The starting design is an 82-residue minibinder that lays its second and third helices against a mostly helical patch of the putative 40S ribosomal protein S12 from Entamoeba invadens IP1. Every structure and binding effect described here is computed, not measured.

Target: MSEENGEAQVAQEVEQVEELSQELKDIKEVLKQAKVQCTLIKGLKQSLKFIENDNALYAFIAEDLDEEDYKKLITALCKEKNIKIVKVPQKSQLAEWTSQAKVNAEGKVVRSTKCSCAVIGKRIRMSDELKRMQAKVQA

Starting design: SEEEEEIRRIIREIEREAREELREELRKFGGKDDDILLRIFVALFRELQKEFGPDANEEQYRKYARAILRLFRKLIDDDDDD

Modelled complex:
Amino acid sequence: MSEENGEAQVAQEVEQVEELSQELKDIKEVLKQAKVQCTLIKGLKQSLKFIENDNALYAFIAEDLDEEDYKKLITALCKEKNIKIVKVPQKSQLAEWTSQAKVNAEGKVVRSTKCSCAVIGKRIRMSDELKRMQAKVQA
Amino acid sequence: SEEEEEIRRIIREIEREAREELREELRKFGGKDDDILLRIFVALFRELQKEFGPDANEEQYRKYARAILRLFRKLIDDDDDD
């Protein structure tokens, strides 16, 4: 039993995790950039309105969203408007990455967990993260 | 064919009736965003009806219209915090 086989196996696992994590890192950064640039829309109703008004570049939907009917609504409108959908594995990730910090009455930072979907606008500035994300979505 | 035209007429009637029902409900909530929500409803109705096969009947389309209306009621309620 050689250490080389064990290290190669670990290196392969790390490489796969970094590749998957890099894709998710890029999505996380794009959402952060949209938030900073004031072109991040959260929530199903607000997202649908933004898409219908032709302001949307990408929609982001959690793959584990329990409400299949909500997935149908935004998917159908995105199809009609030719908006590409970026899938995020967990709604908790989407909620975290799109949350806005709020300060409660006790002075502590809390965040909203109500985020079934999010949309970024066409005004977003191009970045390396956005470029990489676009390449993966189009492939 | 005459059958295909009759089905299209029934679908348009169902869409119009459901749209008017949604309009009446939106008036109860003050009417904000009525036009855009109605446009979204029509777009969704037409896009999702493409999932029906050629043998779909009137009752299936009416159930579908009712399902979309239920989703819109949920949509209005879920975004009241925004």
């Amino acid at each position: 039993m050689s250490e080389e086989n064990g290290e190669a196996q670990v290196a392969q696992e790390v490489e796969q995790v970094e590749e998957l994590s890099q894709e998710l890192k890029d999505i996380k950064e794009v959402l952060k950039q949209a938030k900073v640039q004031c072109t991040l829309i959260k929530g199903l109703k607000q997202s649908l309105k933004f898409i219908e008004n032709d302001n949307a570049l990408y929609a982001f939907i959690a793959e584990d969203l329990d409400e299949e009917d909500y997935k149908k609504l935004i998917t159908a409108l995105c199809k009609e408007k030719n908006i590409k959908i970026v899938k995020v594995p967990q709604k908790s990730q989407l909620a975290e990455w799109t949350s806005q910090a709020k300060v409660n009455a006790e002075g502590k930072v809390v965040r909203s967990t109500k985020c079934s979907c999010a949309v970024i606008g066409k005004r977003i500035r191009m970045s390396d993260e956005l470029k990489r994300m676009q390449a993966k979505v189009q492939a | 064919s005459e059958e295909e035209e009759e089905i299209r007429r029934i679908i348009r009637e169902i869409e119009r009736e459901a749209r008017e029902e949604l309009r009446e409900e939106l008036r109860k909530f003050g009417g904000k965003d009525d036009d855009i929500l109605l446009r979204i409803f029509v777009a969704l109705f037409r896009e999702l009806q493409k999932e029906f096969g050629p043998d779909a009947n009137e009752e299936q389309y009416r159930k579908y219209a009712r399902a979309i209306l239920r989703l819109f009621r949920k949509l209005i309620d879920d975004d009241d915090d925004d």

The binder's Ile40, Leu44, Leu71 and Leu75 cover a hydrophobic surface formed by the target's Leu44, Leu48, Leu73 and Leu77. Around it, binder Asp33, Arg39 and Glu47 form salt bridges with target Lys49, Glu52 and Lys79, respectively. Each mutant is compared with its parent, the best design so far.

## Mutant 1: binder positions 43 and 79

With serine in place of Ala43 and proline in place of Asp79, is affinity gained or lost?

Result: A gain is predicted, and both edits stay. In helix 2, Ser43 grazes target Leu77 and Glu80, as alanine does, and adds Glu52. Pro79, in the tail, gives up aspartate's contact with target Lys45. Hydrogen bonds appear from binder Arg39 to target Asn53 and from the binder's Leu75 backbone to target Lys45. These may explain the gain, but neither edit can be credited alone.

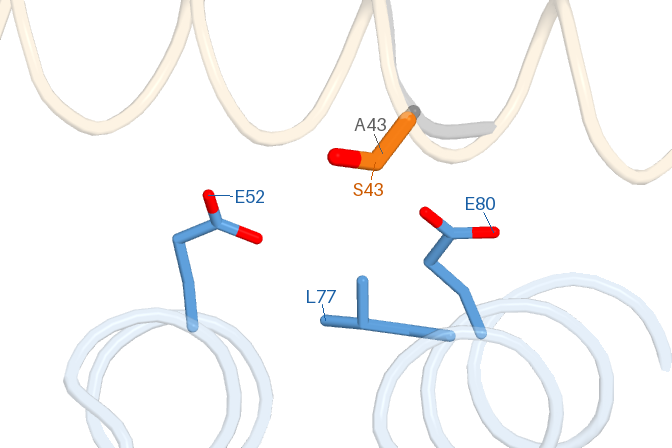
Serine in place of Ala43 near target Glu52, Leu77 and Glu80, with the old side chain gray, the new one orange and target residues blue. Only one of the repeated predictions is pictured each time, with dashes for its possible hydrogen bonds; a bond that most other predictions lack is treated as absent in the text.

## Mutant 2: binder position 4

Would binding be better or worse with serine in place of Glu4?

Result: Neither; it is expected to be similar, so the parent stays. This helix 1 position makes no lasting target contact with either side chain, although binder Glu47 now touches target Glu80.

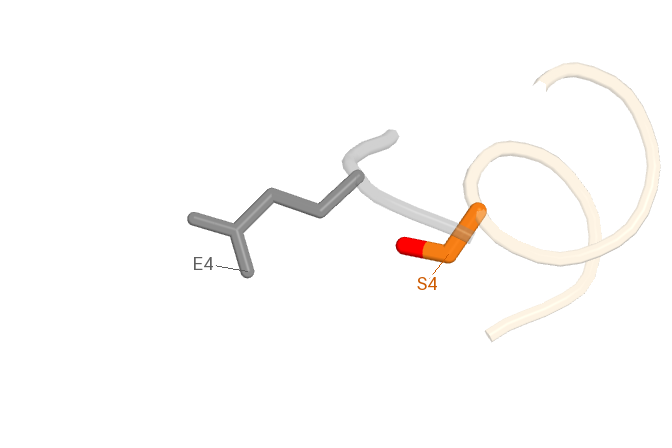
Serine in place of Glu4, with no target residue near enough to draw.

## Mutant 3: binder position 47

Does tyrosine in place of Glu47 favour or disfavour binding?

Result: It favours predicted binding and is kept. The helix 2 glutamate rests against target Ala76 and Lys79 but lies near the like charge of Glu80. Tyrosine packs against all three, probably helping by replacing repulsion with a broad, uncharged surface.

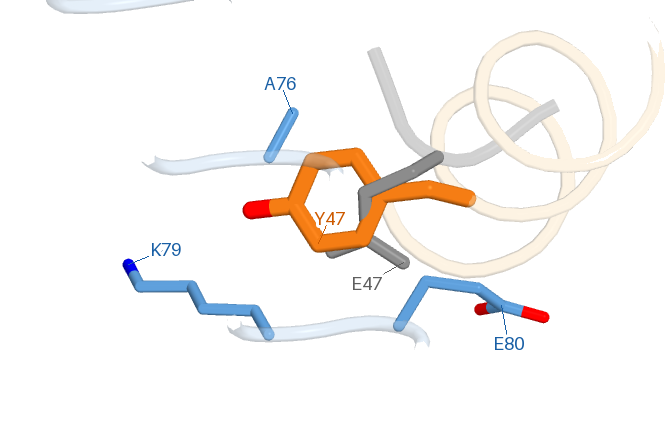
Tyrosine in place of Glu47, with target Ala76, Lys79 and Glu80.

## Mutant 4: binder positions 44 and 71

What's the verdict on phenylalanine in place of Leu44 and tyrosine in place of Leu71?

Result: Unfavourable, with much weaker predicted binding; both are dropped. Phe44 keeps target Leu73 and Ala76 but loses Leu77, and binder Tyr47 leaves target Glu80. Tyr71 adds a hydrogen bond to target Asp69, and binder Arg46 a salt bridge to target Glu80. These gains apparently cannot offset a poorer fit of one or both rings.

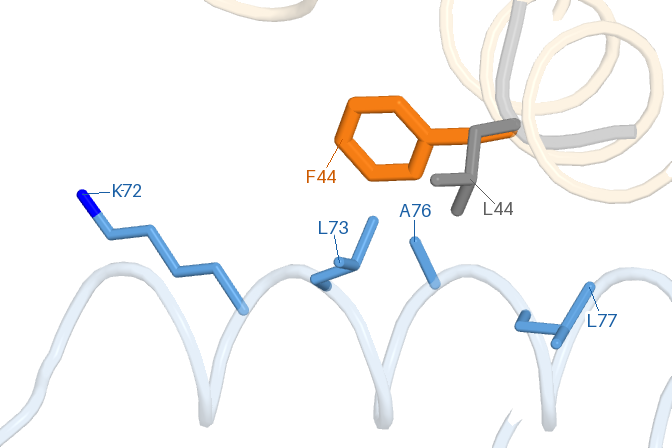
Phenylalanine in place of Leu44, with target Lys72, Leu73, Ala76 and Leu77.

## Mutant 5: binder position 75

True or false: with tyrosine in place of Leu75, mutant and parent bind about equally?

Result: False; the mutant is predicted to bind far worse and is discarded. In helix 3, leucine packs against target Leu44, Lys45 and Leu48. Tyrosine keeps only Leu44 of these, reaches toward Asp69 and Tyr70, and loses the backbone hydrogen bond to Lys45. The binder shifts, suggesting that the ring does not fit leucine's niche.

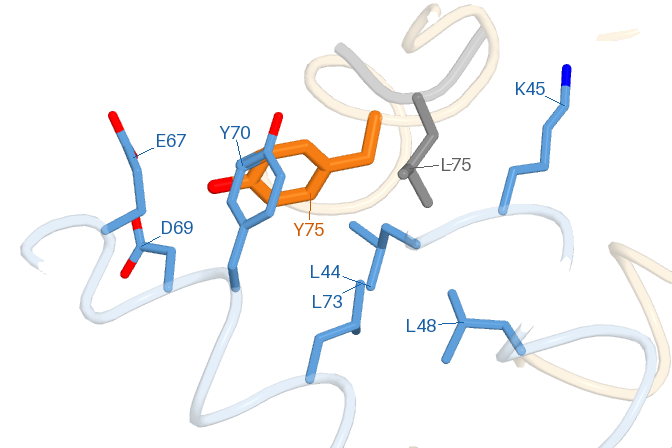
Tyrosine in place of Leu75, with target residues including Leu44, Lys45, Leu48, Asp69 and Tyr70.

## Mutant 6: binder position 43

Does histidine in place of Ser43 raise or lower affinity?

Result: Predicted affinity falls sharply, so serine stays. Both side chains hydrogen-bond to target Glu52, and histidine also touches Glu80. However, binder Leu44 loses target Leu77, so the larger side chain may disturb the packing next door.

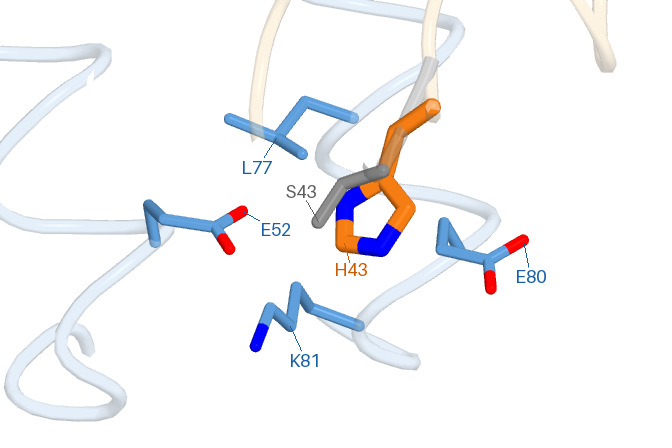
Histidine in place of Ser43, with target Glu52, Leu77, Glu80 and Lys81.

## Mutant 7: binder position 37

With tyrosine in place of Leu37, would the binder hold the target more tightly or more loosely?

Result: More tightly, by prediction, and the edit is kept. From helix 2, leucine makes no stable target contact, whereas tyrosine reaches Lys49. Lysine's long hydrocarbon stem plausibly suits an aromatic partner. Binder Asp81 also settles against target Lys45.

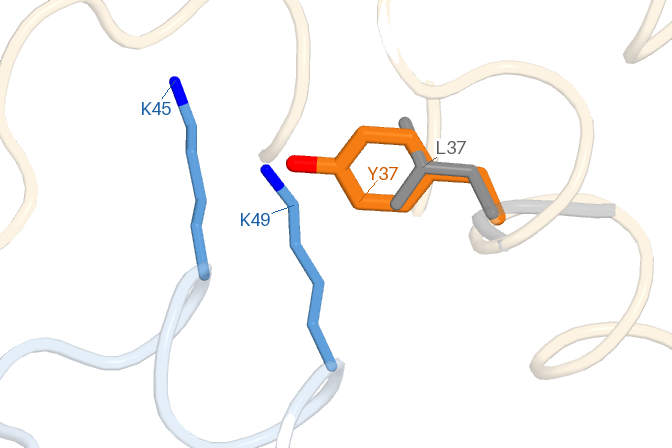
Tyrosine in place of Leu37, with target Lys45 and Lys49.

## Mutant 8: binder positions 37 and 39

Is binding helped or hindered by isoleucine in place of Tyr37 and proline in place of Arg39?

Result: Modelled binding is greatly hindered, and both are dropped. Ile37 misses target Lys49, while Pro39 still touches target Glu52 but loses the hydrogen bond to Asn53. Binder Asp78 and Asp81 also release target Lys45. Proline may distort helix 2, though the two edits' effects cannot be separated.

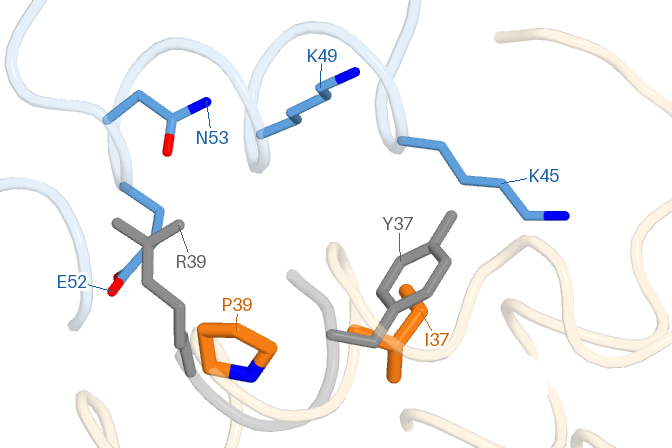
Isoleucine in place of Tyr37 and proline in place of Arg39, with target Lys45, Lys49, Glu52 and Asn53.

## Mutant 9: binder position 80

What's the verdict on proline in place of Asp80?

Result: Strongly unfavourable for predicted binding, so aspartate stays. In the parent, this tail residue forms a salt bridge with target Lys114. Proline has no steady partner, and the binder docks differently. The lost charge, a stiffer backbone or both could be responsible.

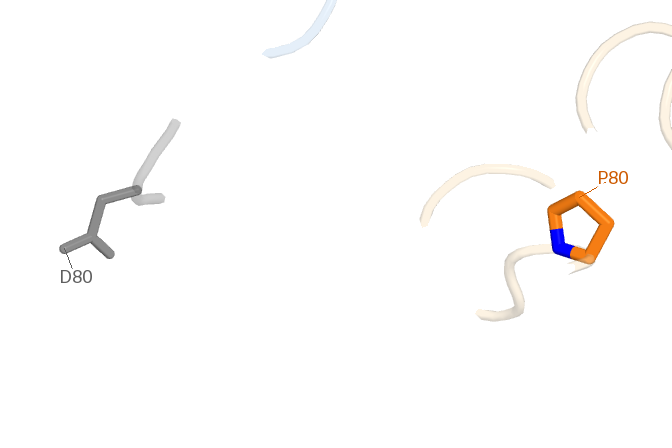
Proline in place of Asp80, with the old binder laid onto the new pose and no target residue near enough to draw.

## Mutant 10: binder position 79

True or false: lysine in place of Pro79 leaves binding about the same?

Result: True, as computed, and the parent stays. Proline only brushes target Lys45, and lysine has no regular contact, so little seems at stake. A new hydrogen bond from binder Asp78 to target Tyr70 brings no clear benefit.

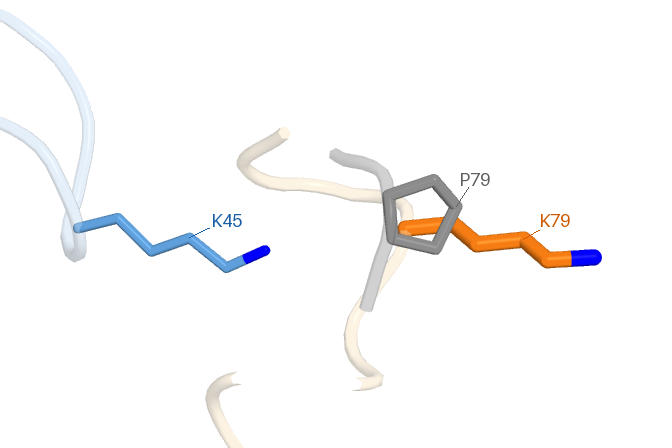
Lysine in place of Pro79, with target Lys45.

## Mutant 11: binder positions 71 and 81

With isoleucine in place of Leu71 and serine in place of Asp81, is affinity gained or lost?

Result: The prediction is a gain, and both are carried forward. Where the parent's leucine touches only target Asp69, Ile71 adds Tyr70 and Leu73. Ser81 retains aspartate's packing against target Leu44 and Lys45 and adds backbone-to-backbone hydrogen bonds with both. Further hydrogen bonds join the binder's Ile76 backbone to target Lys45, and binder Asp78 to target Tyr70. Fuller packing and a better anchored tail may both contribute.

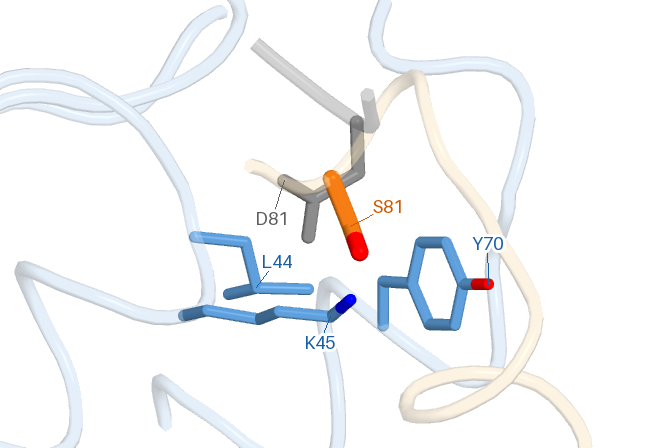
Serine in place of Asp81, with target Leu44, Lys45 and Tyr70.

## Mutant 12: binder positions 39 and 47

Would binding be better or worse with phenylalanine in place of Arg39 and lysine in place of Tyr47?

Result: Far worse in the prediction; neither is kept. Position 39 loses its salt bridge to target Glu52 and hydrogen bond to Asn53, which phenylalanine cannot supply. Position 47 loses target Ala76, Lys79 and Glu80. The binder adopts another pose, perhaps because helix 2 loses two footholds at once.

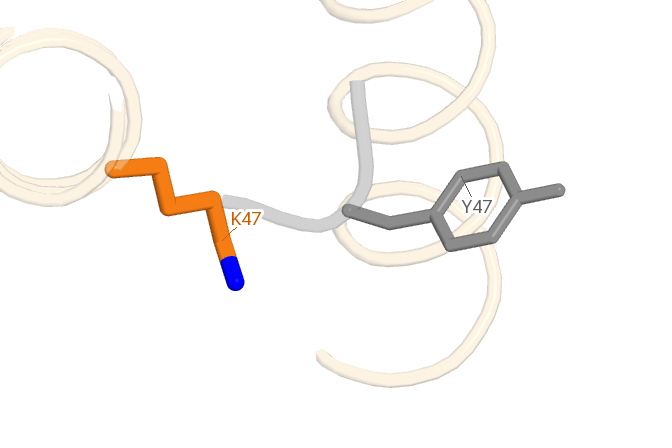
Lysine in place of Tyr47, with the old binder laid onto the new pose and no target residue near enough to draw.

## Mutant 13: binder positions 44 and 78

Do tyrosine in place of Leu44 and phenylalanine in place of Asp78 favour or disfavour binding?

Result: They strongly disfavour predicted binding and are dropped. Tyr44 trades target Leu77 for Lys72, echoing phenylalanine's loss of Leu77. Phe78 adds packing against target Leu44 but cannot hydrogen-bond to Tyr70 as aspartate does. Binder Ser81 loses both backbone hydrogen bonds, and binder Tyr47 leaves target Glu80. Either ring could be the cause.

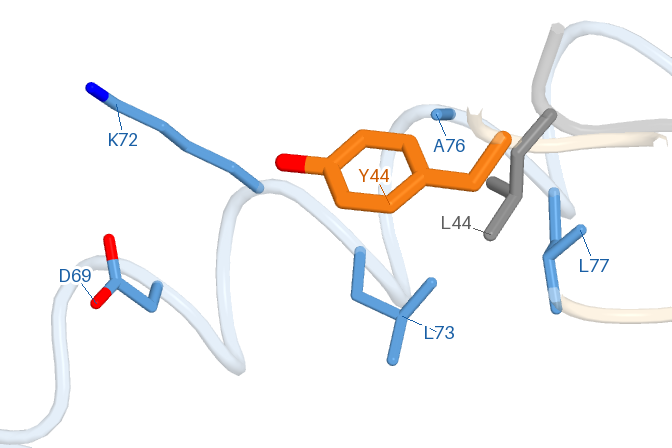
Tyrosine in place of Leu44, with target Asp69, Lys72, Leu73, Ala76 and Leu77.

## Mutant 14: binder positions 39 and 40

What's the verdict on asparagine in place of Arg39 and lysine in place of Ile40?

Result: Unfavourable, with far weaker predicted binding, so the parent stays. No reliable bound arrangement emerges, leaving the new contacts unknown. Asparagine lacks arginine's charge for target Glu52. Lysine puts a charge where isoleucine covers target Leu48 and Leu77, which is likely costly.

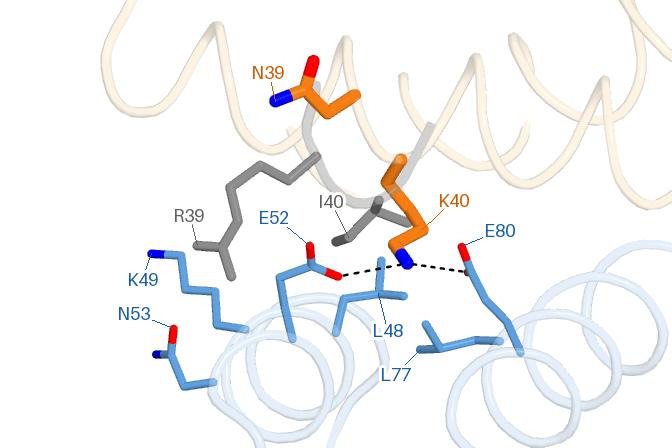
Asparagine in place of Arg39 and lysine in place of Ile40, with target residues including Leu48, Glu52, Asn53 and Leu77.

## Mutant 15: binder position 40

True or false: with valine in place of Ile40, mutant and parent bind about equally?

Result: False; the mutant is expected to bind far worse, and isoleucine stays. Valine is just one carbon smaller, yet it holds none of isoleucine's contacts with target Leu48, Lys49, Glu52 and Leu77. The binder shifts, losing its Tyr37 contact with target Lys49 and its Lys74 salt bridge with target Glu67. Hydrophobicity apparently needs sufficient reach here.

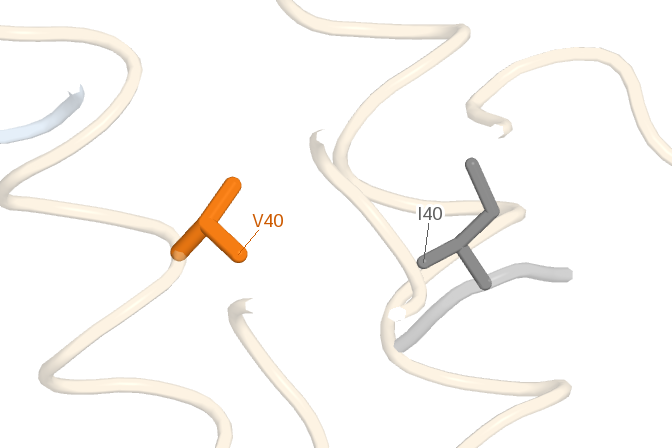
Valine in place of Ile40, with the old binder laid onto the new pose and no target residue near enough to draw.

## Mutant 16: binder positions 15 and 72

Do histidine in place of Glu15 and methionine in place of Phe72 raise or lower affinity?

Result: They raise predicted affinity and are kept. Position 15, in helix 1, has no steady target contact either way. In helix 3, Met72 reaches target Leu73, which the parent's phenylalanine misses, although binder Ile40 loses target Leu77. Methionine's flexibility may help it fit, but its contribution is not isolated.

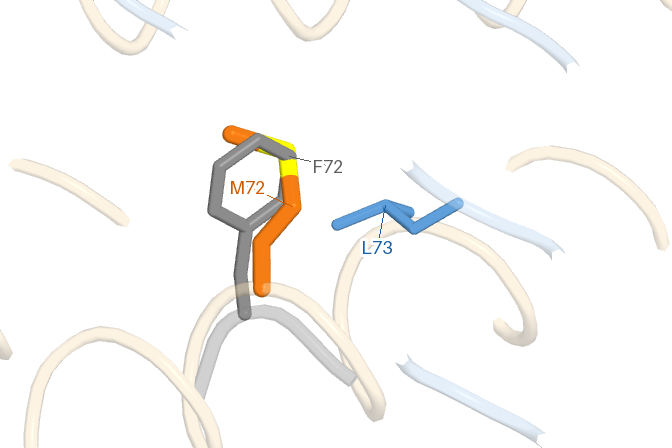
Methionine in place of Phe72, with target Leu73.

## What the predictions favour

Mutant 16 is the best design overall, with a confidently modelled interface and far better predicted binding than the start. It carries His15, Tyr37, Ser43, Tyr47, Ile71, Met72, Pro79 and Ser81.

Final design: SEEEEEIRRIIREIHREAREELREELRKFGGKDDDIYLRIFVSLFRYLQKEFGPDANEEQYRKYARAILRIMRKLIDDPDSD

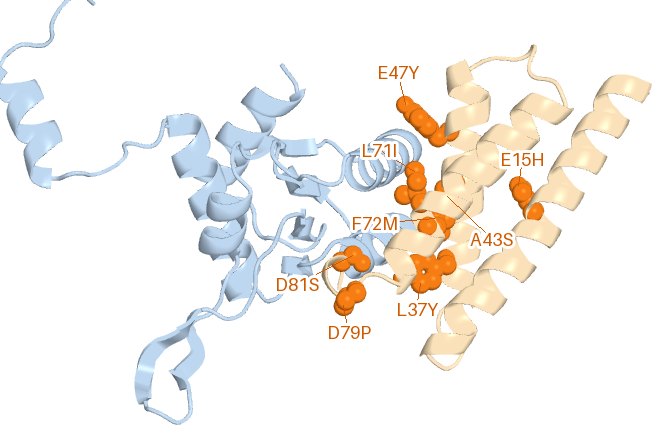
The final complex, with the target pale blue, the binder pale orange and side chains that differ from the start as orange spheres.

The predictions favour a closely fitted, nonaromatic core. Binder Ile40 and Leu75 cover target Leu48, while binder Leu44, Ile71 and Met72 gather around target Leu73. Tyrosines suit the rim, at binder position 37 against target Lys49 and at 47 against target Ala76, Lys79 and Glu80.

Polar contacts complete the favoured interface: a small serine at binder position 43 for target Glu52, arginine at 39 for target Glu52 and Asn53, and a tail whose Asp78 and Ser81 hydrogen-bond around target Leu44, Lys45 and Tyr70. Binder positions 4 and 79 tolerate the changes tried.

The predictions argue against valine at binder position 40, histidine at 43, an acid at 47, tyrosine at 75 and proline at 80. Aromatic rings at 44 and replacements for Arg39 also look worth avoiding, though that evidence comes only from paired edits.